The starting design is an antibody Fv that sits against a largely helical patch of the HigA family addiction module antitoxin from Lactiplantibacillus pentosus. All structures here are computer models, and all binding effects are predicted from them, not measured.

Target sequence: MGKEIEYKDIIAFHPGGYIEELIAYLNITQAEFAQHVRLPTETISQIISGEASITLPMATKLADYTGISSQTWLNLQAKYDEKISEIENTSD

Starting design: VH: EVQLVQSGAEVKKPGESLKISCKGSGYTYNLYFDGWVRQMPGKGLEWMGIILPDIGNTRYSPSFQGQVTISADKSITTAYLQWSSLKASDTAMYYCARITPFAPEESLHWGQGTLVTVSS VL: DIVMTQTPLSSPVTLGQPASISCRSSQSVKELLGLTLLYWLQQRPGQPPRLLIYEVSERDSGVPDRFSGSGAGTDFTLKISRVEAEDVGVYYCMQASGMQFTFGGGTKVEIK

The predicted pose of the binder on its target:
Amino acid sequence: MGKEIEYKDIIAFHPGGYIEELIAYLNITQAEFAQHVRLPTETISQIISGEASITLPMATKLADYTGISSQTWLNLQAKYDEKISEIENTSD
Amino acid sequence: EVQLVQSGAEVKKPGESLKISCKGSGYTYNLYFDGWVRQMPGKGLEWMGIILPDIGNTRYSPSFQGQVTISADKSITTAYLQWSSLKASDTAMYYCARITPFAPEESLHWGQGTLVTVSS
Amino acid sequence: DIVMTQTPLSSPVTLGQPASISCRSSQSVKELLGLTLLYWLQQRPGQPPRLLIYEVSERDSGVPDRFSGSGAGTDFTLKISRVEAEDVGVYYCMQASGMQFTFGGGTKVEIK
């Protein structure tokens, strides 16, 4: 819900959805993932819910742990932000 | 470059225990998986199980659940495959494989193999 | 558990001619973070397996461009456009979703 927003065929996918998918794949808790990535659990939870954006410091820590580059995380966040803007511009 | 070096060939008798190793070197992300693969003489590849060394989670193939133990020591980037009691049917080549699915330049590497022979 | 079925089991090929290897899964190979963890491996006689193709269609470093992979869902294909003597061996598809490796049964490519 908070990770994916759809309006008039526009889909905005928050990169927190990939983090949630990875946690499920690893079969660990959000708290365990946060510990290994070295970010606060609250930060991971907010990213997963779509309440927080992935910033450069966060992307760097995600990259160091996962091997997914910081630029990839930032690009995913930027694409989400662009789609949200697109939705806002086409809404009533 | 990631390299996987396995322990040497083993000749054992039925009922004996055995622990073989797979040591990695080179660049490695914290998020990687080490898998063990059996190849019986003249046969294809069979996965036995994998481990995520950073966390310690393992997953076994149903055919190998309870038959072997997979473990790792991440401090020396080494994975292990262990039998408590070998059978003659365990005679095979054993490979380790390391997968880093999100690291595009280093996605999958194979060890050279460890030949295990179990005979009376 | 997902089952990977390869055809053919044996592919004798005239030198310089193409070869095509099919791999079918019993269930759709799930994406993980947008990646389809589907691989093609080559095992030359007496050697360990070697990575050829990752993520369905991406050639590993040093793999000649005569090797190509394609597919989606349950159906995947490895093609060798012009078989050379060094291509003799057994080829496997492999998927790595769900913290497990699942291999096809193998396809033996040989020169006739």
């Amino acid at each position: 819900m908070g990770k994916e927003i759809e309006y008039k065929d526009i889909i905005a996918f928050h990169p927190g959805g990939y983090i949630e998918e990875l946690i499920a794949y690893l079969n660990i808790t959000q708290a365990e993932f946060a510990q290994h990535v070295r970010l606060p659990t609250e930060t991971i939870s907010q990213i997963i819910s779509g309440e927080a954006s992935i910033t450069l410091p966060m992307a760097t820590k995600l990259a160091d742990y996962t091997g997914i580059s910081s630029q990839t995380w930032l690009n995913l966040q930027a694409k989400y932000d662009e789609k949200i803007s697109e939705i806002e511009n086409t809404s009533d | 470059e990631v390299q996987l070096v396995q322990s040497g060939a083993e000749v054992k008798k039925p009922g004996e225990s055995l622990k073989i190793s797979c040591k990695g070197s080179g660049y490695t992300y914290n998020l990687y998986f080490d898998g063990w693969v059996r190849q019986m003489p003249g046969k294809g590849l069979e996965w036995m199980g994998i481990i995520l060394p950073d966390i310690g989670n393992t997953r076994y193939s149903p055919s190998f659940q309870g038959q072997v133990t997979i473990s790792a020591d991440k401090s020396i980037t080494t994975a292990y495959l262990q039998w408590s009691s070998l059978k003659a049917s365990d005679t095979a080549m054993y490979y380790c494989a390391r997968i880093t699915p999100f690291a595009p330049e280093e996605s999958l590497h194979w060890g050279q193999g460890t030949l295990v022979t179990v005979s009376s | 558990d997902i089952v990977m079925t390869q055809t053919p089991l044996s592919s004798p090929v005239t030198l310089g001619q193409p070869a095509s290897i099919s791999c079918r899964s019993s269930q759709s190979v799930k994406e993980l973070l947008g990646l389809t963890l589907l691989y093609w491996l080559q095992q030359r006689p007496g050697q360990p397996p070697r990575l050829l193709i990752y993520e369905v269609s991406e050639r590993d470093s040093g793999v000649p461009d005569r090797f190509s992979g394609s597919g989606a869902g349950t159906d995947f294909t490895l093609k060798i456009s012009r078989v050379e003597a060094e291509d003799v061996g057994v080829y496997y598809c492999m998927q790595a979703s769900g913290m497990q490796f699942t291999f096809g049964g193998g396809t033996k490519v040989e020169i006739k």

Numbering is sequential along each chain. Binder residues carry VH or VL, and all others belong to the target.

VH Leu31 lies against Leu22, Leu26, Tyr65 and Thr66, and its backbone hydrogen bonds to that of Tyr65. VH Phe33, VH Leu52, VH Ile55 and VH Phe102 add nonpolar packing, while VH Asp54 hydrogen bonds to His36 and Tyr65. The VL loops cover the helix running from Tyr18 to Leu26. This design is the first incumbent, meaning the best so far, and each new design is made from the incumbent and compared with it.

Does mutating VH leucine 31 to histidine compromise recognition of the target?

Prediction: Yes, recognition is severely compromised. The leucine rests on Leu22, Leu26, Tyr65 and Thr66, whereas the histidine design cannot be placed reliably. A polar ring probably suits this greasy surface poorly.

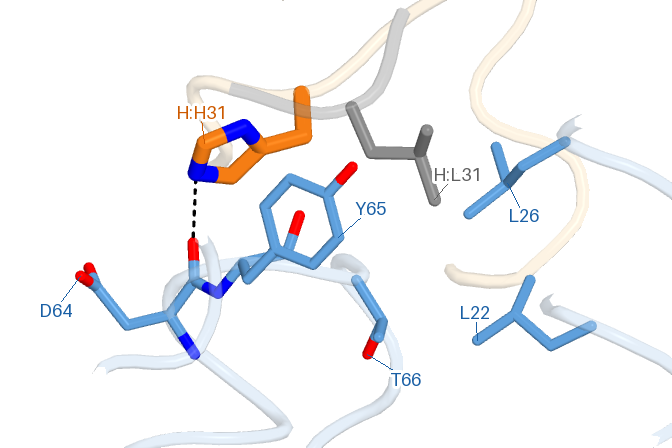
VH leucine 31 to histidine, with the old side chain gray, the new one orange, and target residues including Leu22, Leu26 and Tyr65 blue. Each close-up shows one of several predicted models, with close polar atoms joined by dashes; some don't hold up in repeat predictions, and the text doesn't count them.

Gain, loss or no change from mutating VL methionine 99 to leucine?

Prediction: Essentially no change, so the incumbent stays. Leucine keeps the methionine's contact with Tyr25 and gives up the one with Leu26, which appears dispensable from this position.

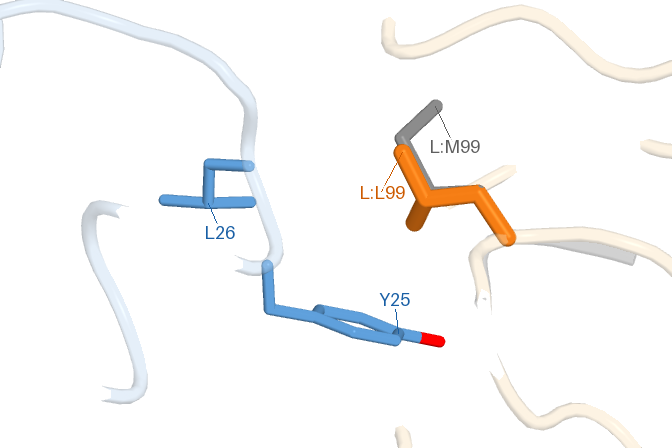
VL methionine 99 to leucine, beside target Tyr25 and Leu26.

True or false: mutating VH isoleucine 55 to lysine, VH phenylalanine 102 to isoleucine and VL methionine 99 to leucine would cost some binding.

Prediction: True, much binding is lost. In the incumbent, VH Ile55 meets Ile28 and His36, and VH Phe102 meets Leu22 and Ile68; the new contacts are uncertain. Since the VL mutation is neutral alone, suspicion falls on one or both VH mutations.

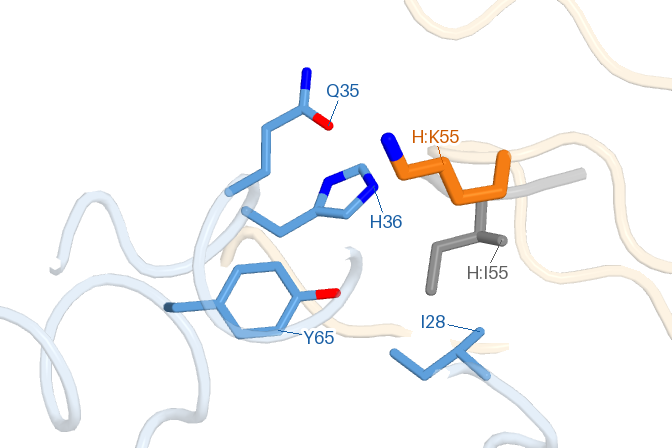
VH isoleucine 55 to lysine, overlaid on the earlier design's pose near target Ile28 and His36.

If VH tyrosine 29 to glycine and VL leucine 32 to phenylalanine were the only differences from the incumbent, would binding remain the same?

Prediction: No, it would decrease. VH Tyr29 touches Gly67, and VL Leu32 lies along Glu21 and Tyr25. With no dependable model of the mutated complex, a loop loosened by glycine and crowding by phenylalanine both remain possible causes.

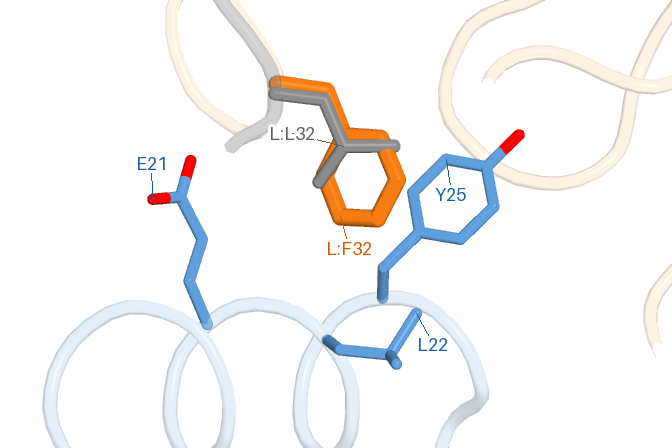
VL leucine 32 to phenylalanine, with target Glu21, Leu22 and Tyr25.

Does mutating VH phenylalanine 33 to serine and VL leucine 33 to methionine compromise recognition?

Prediction: Yes, recognition suffers. VH Phe33 covers Tyr25 and Leu26, while VL Leu33 nestles among Tyr18, Glu21 and Leu22. How the new design sits is unclear. Serine may leave nonpolar surface bare, or methionine may fit less snugly.

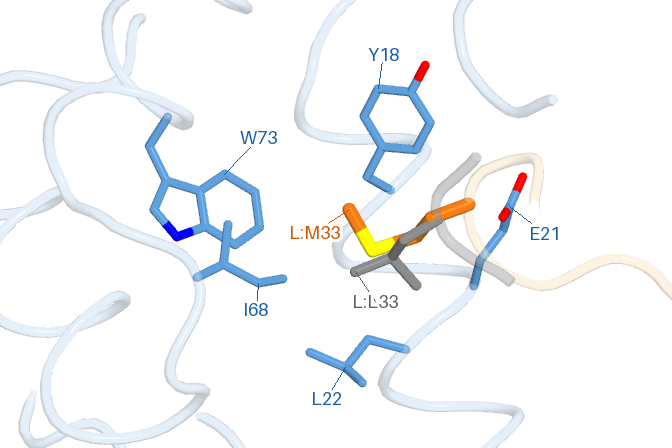
VL leucine 33 to methionine, near target Tyr18, Glu21 and Leu22.

Gain, loss or no change from mutating VH phenylalanine 102 to lysine?

Prediction: Loss. The ring presses against Leu22 and Ile68, and no trustworthy pose emerges with lysine. These hydrophobic neighbours probably cannot repay the cost of pulling a charge out of water.

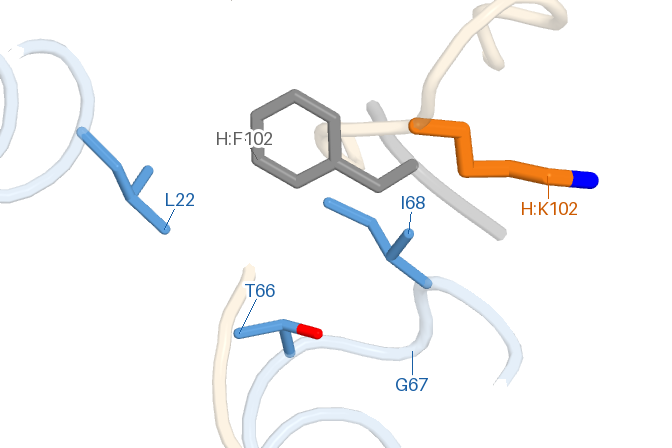
VH phenylalanine 102 to lysine, with target Leu22, Thr66, Gly67 and Ile68.

True or false: mutating VH tyrosine 29 to leucine and VH leucine 52 to asparagine would cost some binding.

Prediction: False; binding is roughly retained, and the incumbent stays. VH Leu29 loses the tyrosine's contact with Gly67. VH Asn52 only grazes Leu26 and Tyr65, where leucine packs against Leu26. VH Ile55 now reaches Leu26, which may compensate.

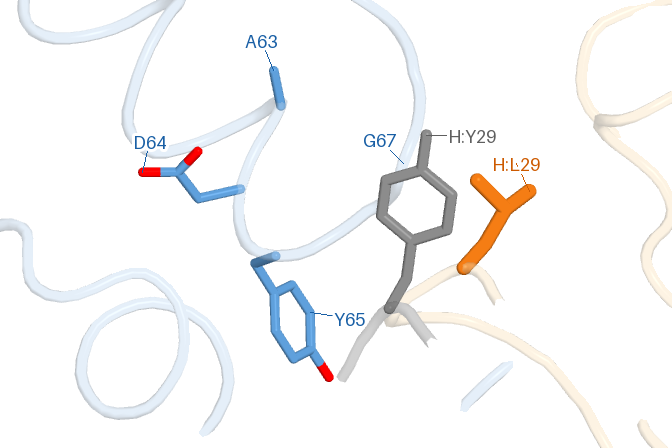
VH tyrosine 29 to leucine, near target Ala63, Asp64, Tyr65 and Gly67.

If VH aspartate 54 to tyrosine and VL glycine 98 to tryptophan were the only differences from the incumbent, would binding remain the same?

Prediction: No, it would fall. VH Asp54 hydrogen bonds to His36 and Tyr65, and VL Gly98 just brushes Tyr25. The new arrangement is uncertain, but lost hydrogen bonds or the bulk of either ring could be responsible.

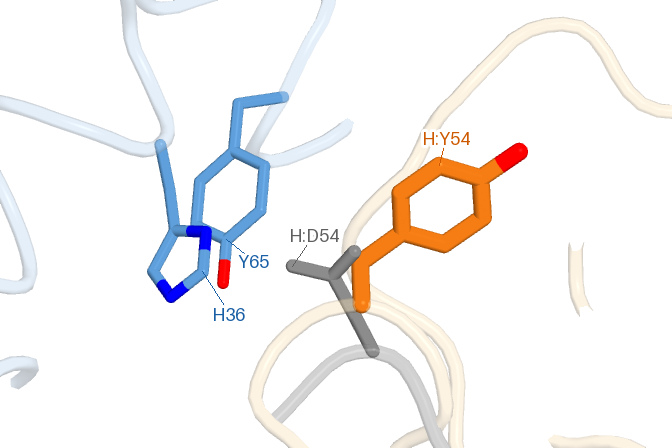
VH aspartate 54 to tyrosine, beside target His36 and Tyr65.

Does mutating VH asparagine 30 to lysine, VH threonine 100 to asparagine and VL methionine 99 to leucine compromise recognition?

Prediction: No, recognition improves greatly, and this design becomes the incumbent. VH Asn100 hydrogen bonds to the Thr66 backbone, where threonine has no lasting contact. VH Lys30 leans on Tyr65 as asparagine does, VL Leu99 keeps Tyr25 but not Leu26, and VH Tyr29 gains Thr66. The VL mutation is neutral alone, so the VH pair probably drives the gain, though neither is tested separately.

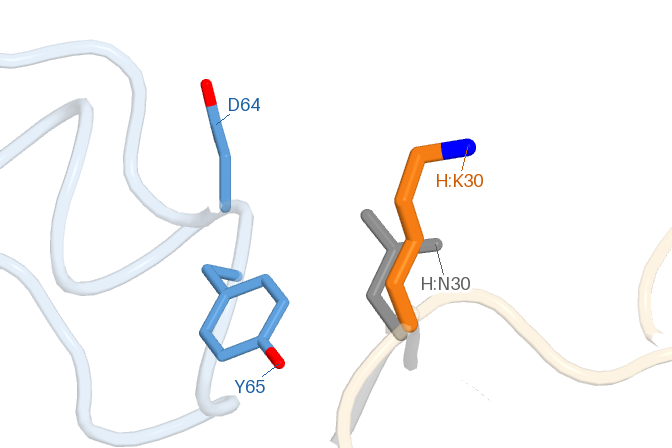
VH asparagine 30 to lysine, with target Asp64 and Tyr65.

Gain, loss or no change from mutating VH leucine 52 to phenylalanine?

Prediction: A large loss. Either side chain contacts Leu26, but with the ring present, VH Leu31 no longer packs against Tyr65, while VH Phe102 picks up Tyr25. The extra bulk seems to disturb the neighbouring fit.

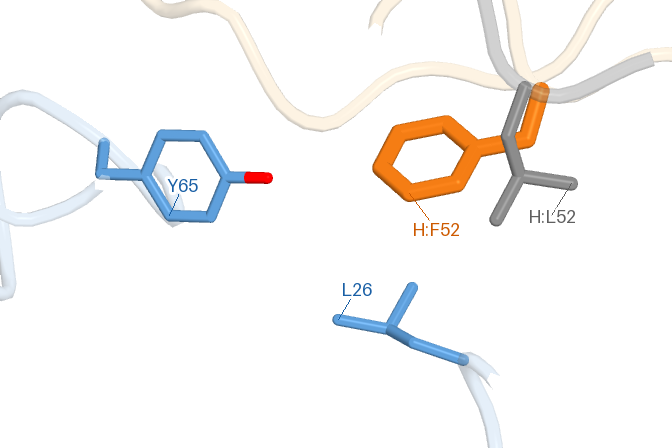
VH leucine 52 to phenylalanine, beside target Leu26 and Tyr65.

True or false: mutating VH phenylalanine 33 to leucine, VH aspartate 54 to serine and VH isoleucine 55 to tyrosine would cost some binding.

Prediction: True, a great deal is lost. VH Leu33 keeps Tyr25 but loses Leu26. VH Ser54 replaces the aspartate's bonds to His36 and Tyr65 with a backbone bond to His36. VH Tyr55 gains Glu32 and a hydrogen bond to Tyr65 but also leaves Leu26, and VH Tyr29 slips off Thr66. Uncovering Leu26 and removing the aspartate may outweigh the new contacts.

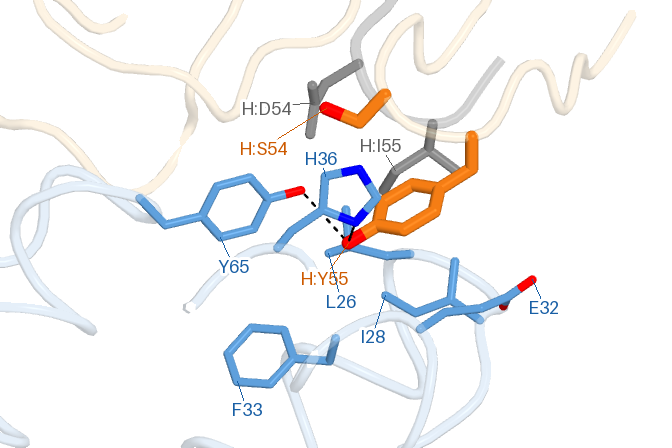
VH isoleucine 55 to tyrosine and VH aspartate 54 to serine, near target Leu26, Ile28, Glu32, His36 and Tyr65.

If VH leucine 31 to valine and VH aspartate 54 to leucine were the only differences from the incumbent, would binding remain the same?

Prediction: No, it would drop sharply. Both original residues touch and hydrogen bond to Tyr65, and the mutated design finds no convincing placement. Valine may be too short to fill the leucine's space, and a leucine side chain cannot hydrogen bond as aspartate does.

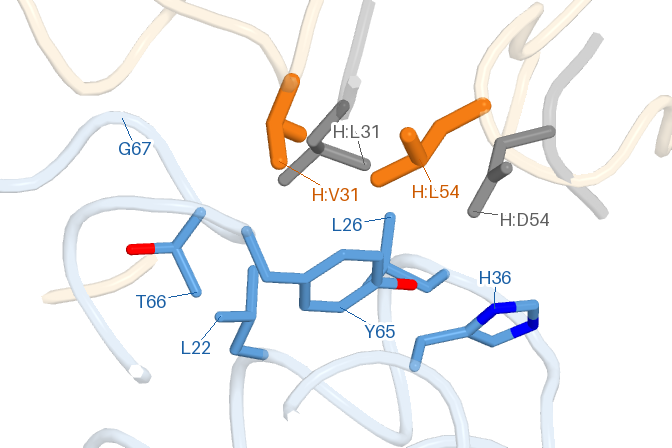
VH leucine 31 to valine and VH aspartate 54 to leucine, near target Leu26, His36, Tyr65 and Thr66.

Does mutating VH isoleucine 55 to leucine compromise recognition?

Prediction: Yes, recognition weakens. Isoleucine spans Leu26, Ile28 and His36, while leucine holds only His36. VH Leu52 also leaves Leu26, and VH Asn57 loses its hydrogen bond to that residue's backbone. In this setting, moving the side-chain branch appears to unsettle the loop.

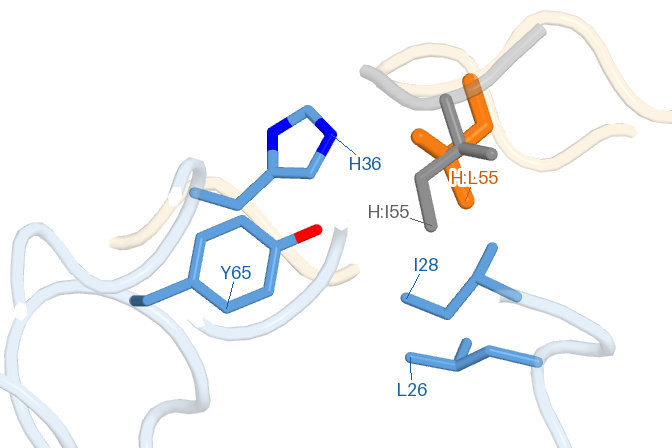
VH isoleucine 55 to leucine, with target Leu26, Ile28, His36 and Tyr65.

Gain, loss or no change from mutating VH tyrosine 29 to leucine, VL leucine 33 to lysine and VL leucine 99 to aspartate?

Prediction: A heavy loss. In the incumbent, VH Tyr29 touches Asp64, Thr66 and Gly67, VL Leu33 touches Tyr18, Glu21 and Leu22, and VL Leu99 touches Tyr25. The new contacts cannot be read reliably. Because an earlier design tolerates VH Leu29, the charges replacing the VL leucines are the likelier cause.

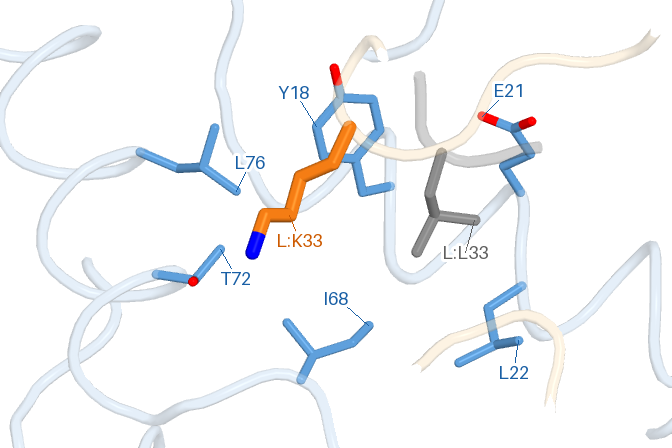
VL leucine 33 to lysine, overlaid on the earlier design's pose near target Tyr18, Glu21 and Leu22.

True or false: mutating VH leucine 52 to isoleucine and VH asparagine 100 to glutamine would cost some binding.

Prediction: False; the design gains binding and becomes the incumbent. VH Ile52 eases back to a light touch on Leu26, and VH Gln100 loses the asparagine's bond to Thr66 without finding a steady partner. These contacts do not explain the gain.

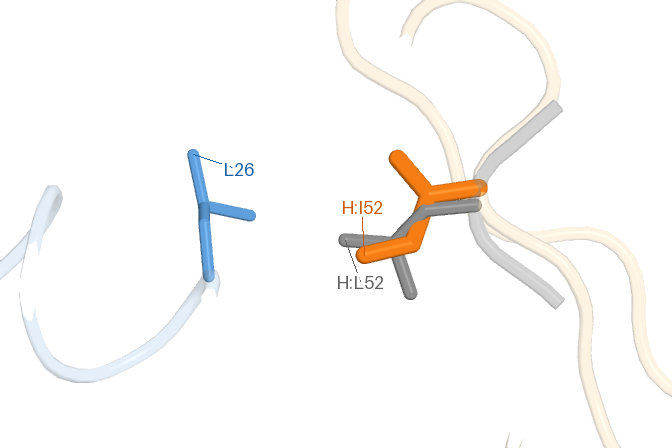
VH leucine 52 to isoleucine, beside target Leu26.

If VH isoleucine 52 to threonine were the only difference from the incumbent, would binding remain the same?

Prediction: No, it would increase, and threonine is carried forward. Both residues merely skim Leu26, but VH Gln100 now hydrogen bonds to the Thr66 backbone. The smaller side chain may let the surrounding loops settle better.

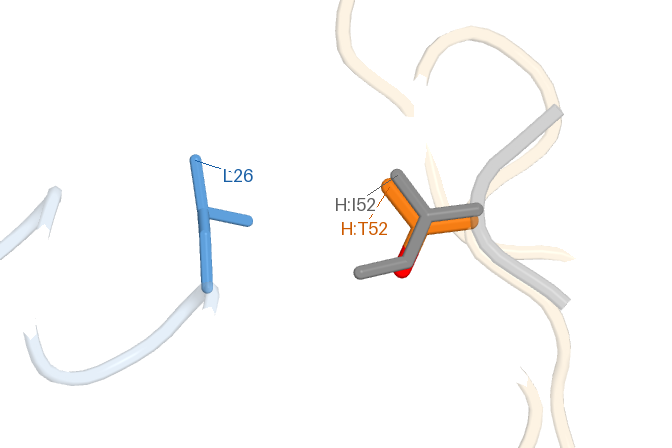
VH isoleucine 52 to threonine, beside target Leu26.

Does mutating VH lysine 30 to tryptophan compromise recognition?

Prediction: Yes, recognition is compromised. Tryptophan keeps the Tyr65 contact and removes a positive charge near Arg38, and VH Asp54 gains packing against His36. However, VH Tyr29 loses Ala63 and VH Gln100 loses its bond to Thr66. Accommodating the large ring may cost more than relieving the repulsion saves.

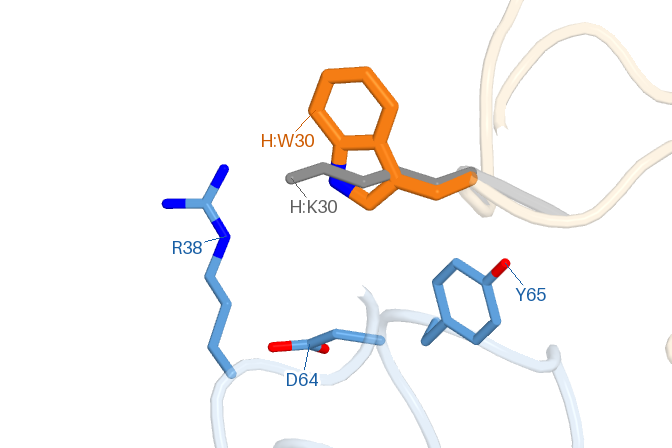
VH lysine 30 to tryptophan, with target Arg38, Asp64 and Tyr65.

Gain, loss or no change from mutating VH tyrosine 29 to serine and VH isoleucine 55 to leucine?

Prediction: No appreciable change, so the incumbent stays. The tyrosine's packing against Ala63, Asp64 and Gly67 gives way to faint contact with Asp64, Tyr65 and Gly67. This time VH Leu55 keeps Leu26, Ile28 and His36, suggesting that its effect depends on its surroundings, perhaps including the smaller VH Thr52.

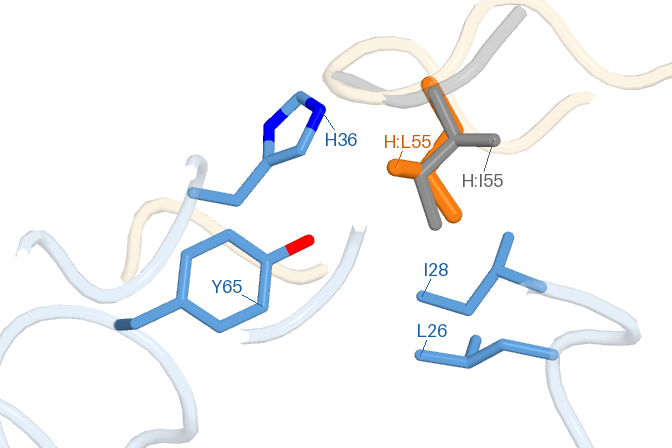
VH isoleucine 55 to leucine, among target Leu26, Ile28, His36 and Tyr65.

The best design overall is this incumbent, predicted to bind far better than the start. Its net mutations are VH asparagine 30 to lysine, VH leucine 52 to threonine, VH threonine 100 to glutamine and VL methionine 99 to leucine.

Final design: VH: EVQLVQSGAEVKKPGESLKISCKGSGYTYKLYFDGWVRQMPGKGLEWMGIITPDIGNTRYSPSFQGQVTISADKSITTAYLQWSSLKASDTAMYYCARIQPFAPEESLHWGQGTLVTVSS VL: DIVMTQTPLSSPVTLGQPASISCRSSQSVKELLGLTLLYWLQQRPGQPPRLLIYEVSERDSGVPDRFSGSGAGTDFTLKISRVEAEDVGVYYCMQASGLQFTFGGGTKVEIK

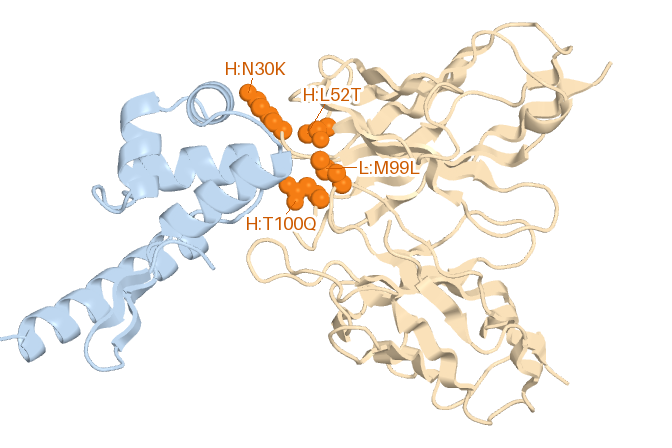
The whole final complex, with the target pale blue, the binder pale orange and side chains that differ from the start as orange spheres.

Against this target, the predictions favor well-fitted nonpolar cover over Leu22, Tyr25, Leu26 and Ile68. Single mutations support leucine at VH 31 and phenylalanine at VH 102, along with a branched aliphatic residue at VH 55, where isoleucine is safest. The case for VH Phe33, VL Leu32 and VL Leu33 rests on contacts and combined mutations, and either leucine or methionine serves at VL 99.

Around that core, the favored design hydrogen bonds from VH Asp54 to His36 and Tyr65, and from the amides of VH Asn57 and VH Gln100 to the target backbone. VH 52 does best with a compact threonine, while VH 29 appears to tolerate leucine or serine. The predictions argue against large rings at VH 30 and VH 52, against polar or charged side chains on the hydrophobic patch and, less directly, against replacing VH Asp54.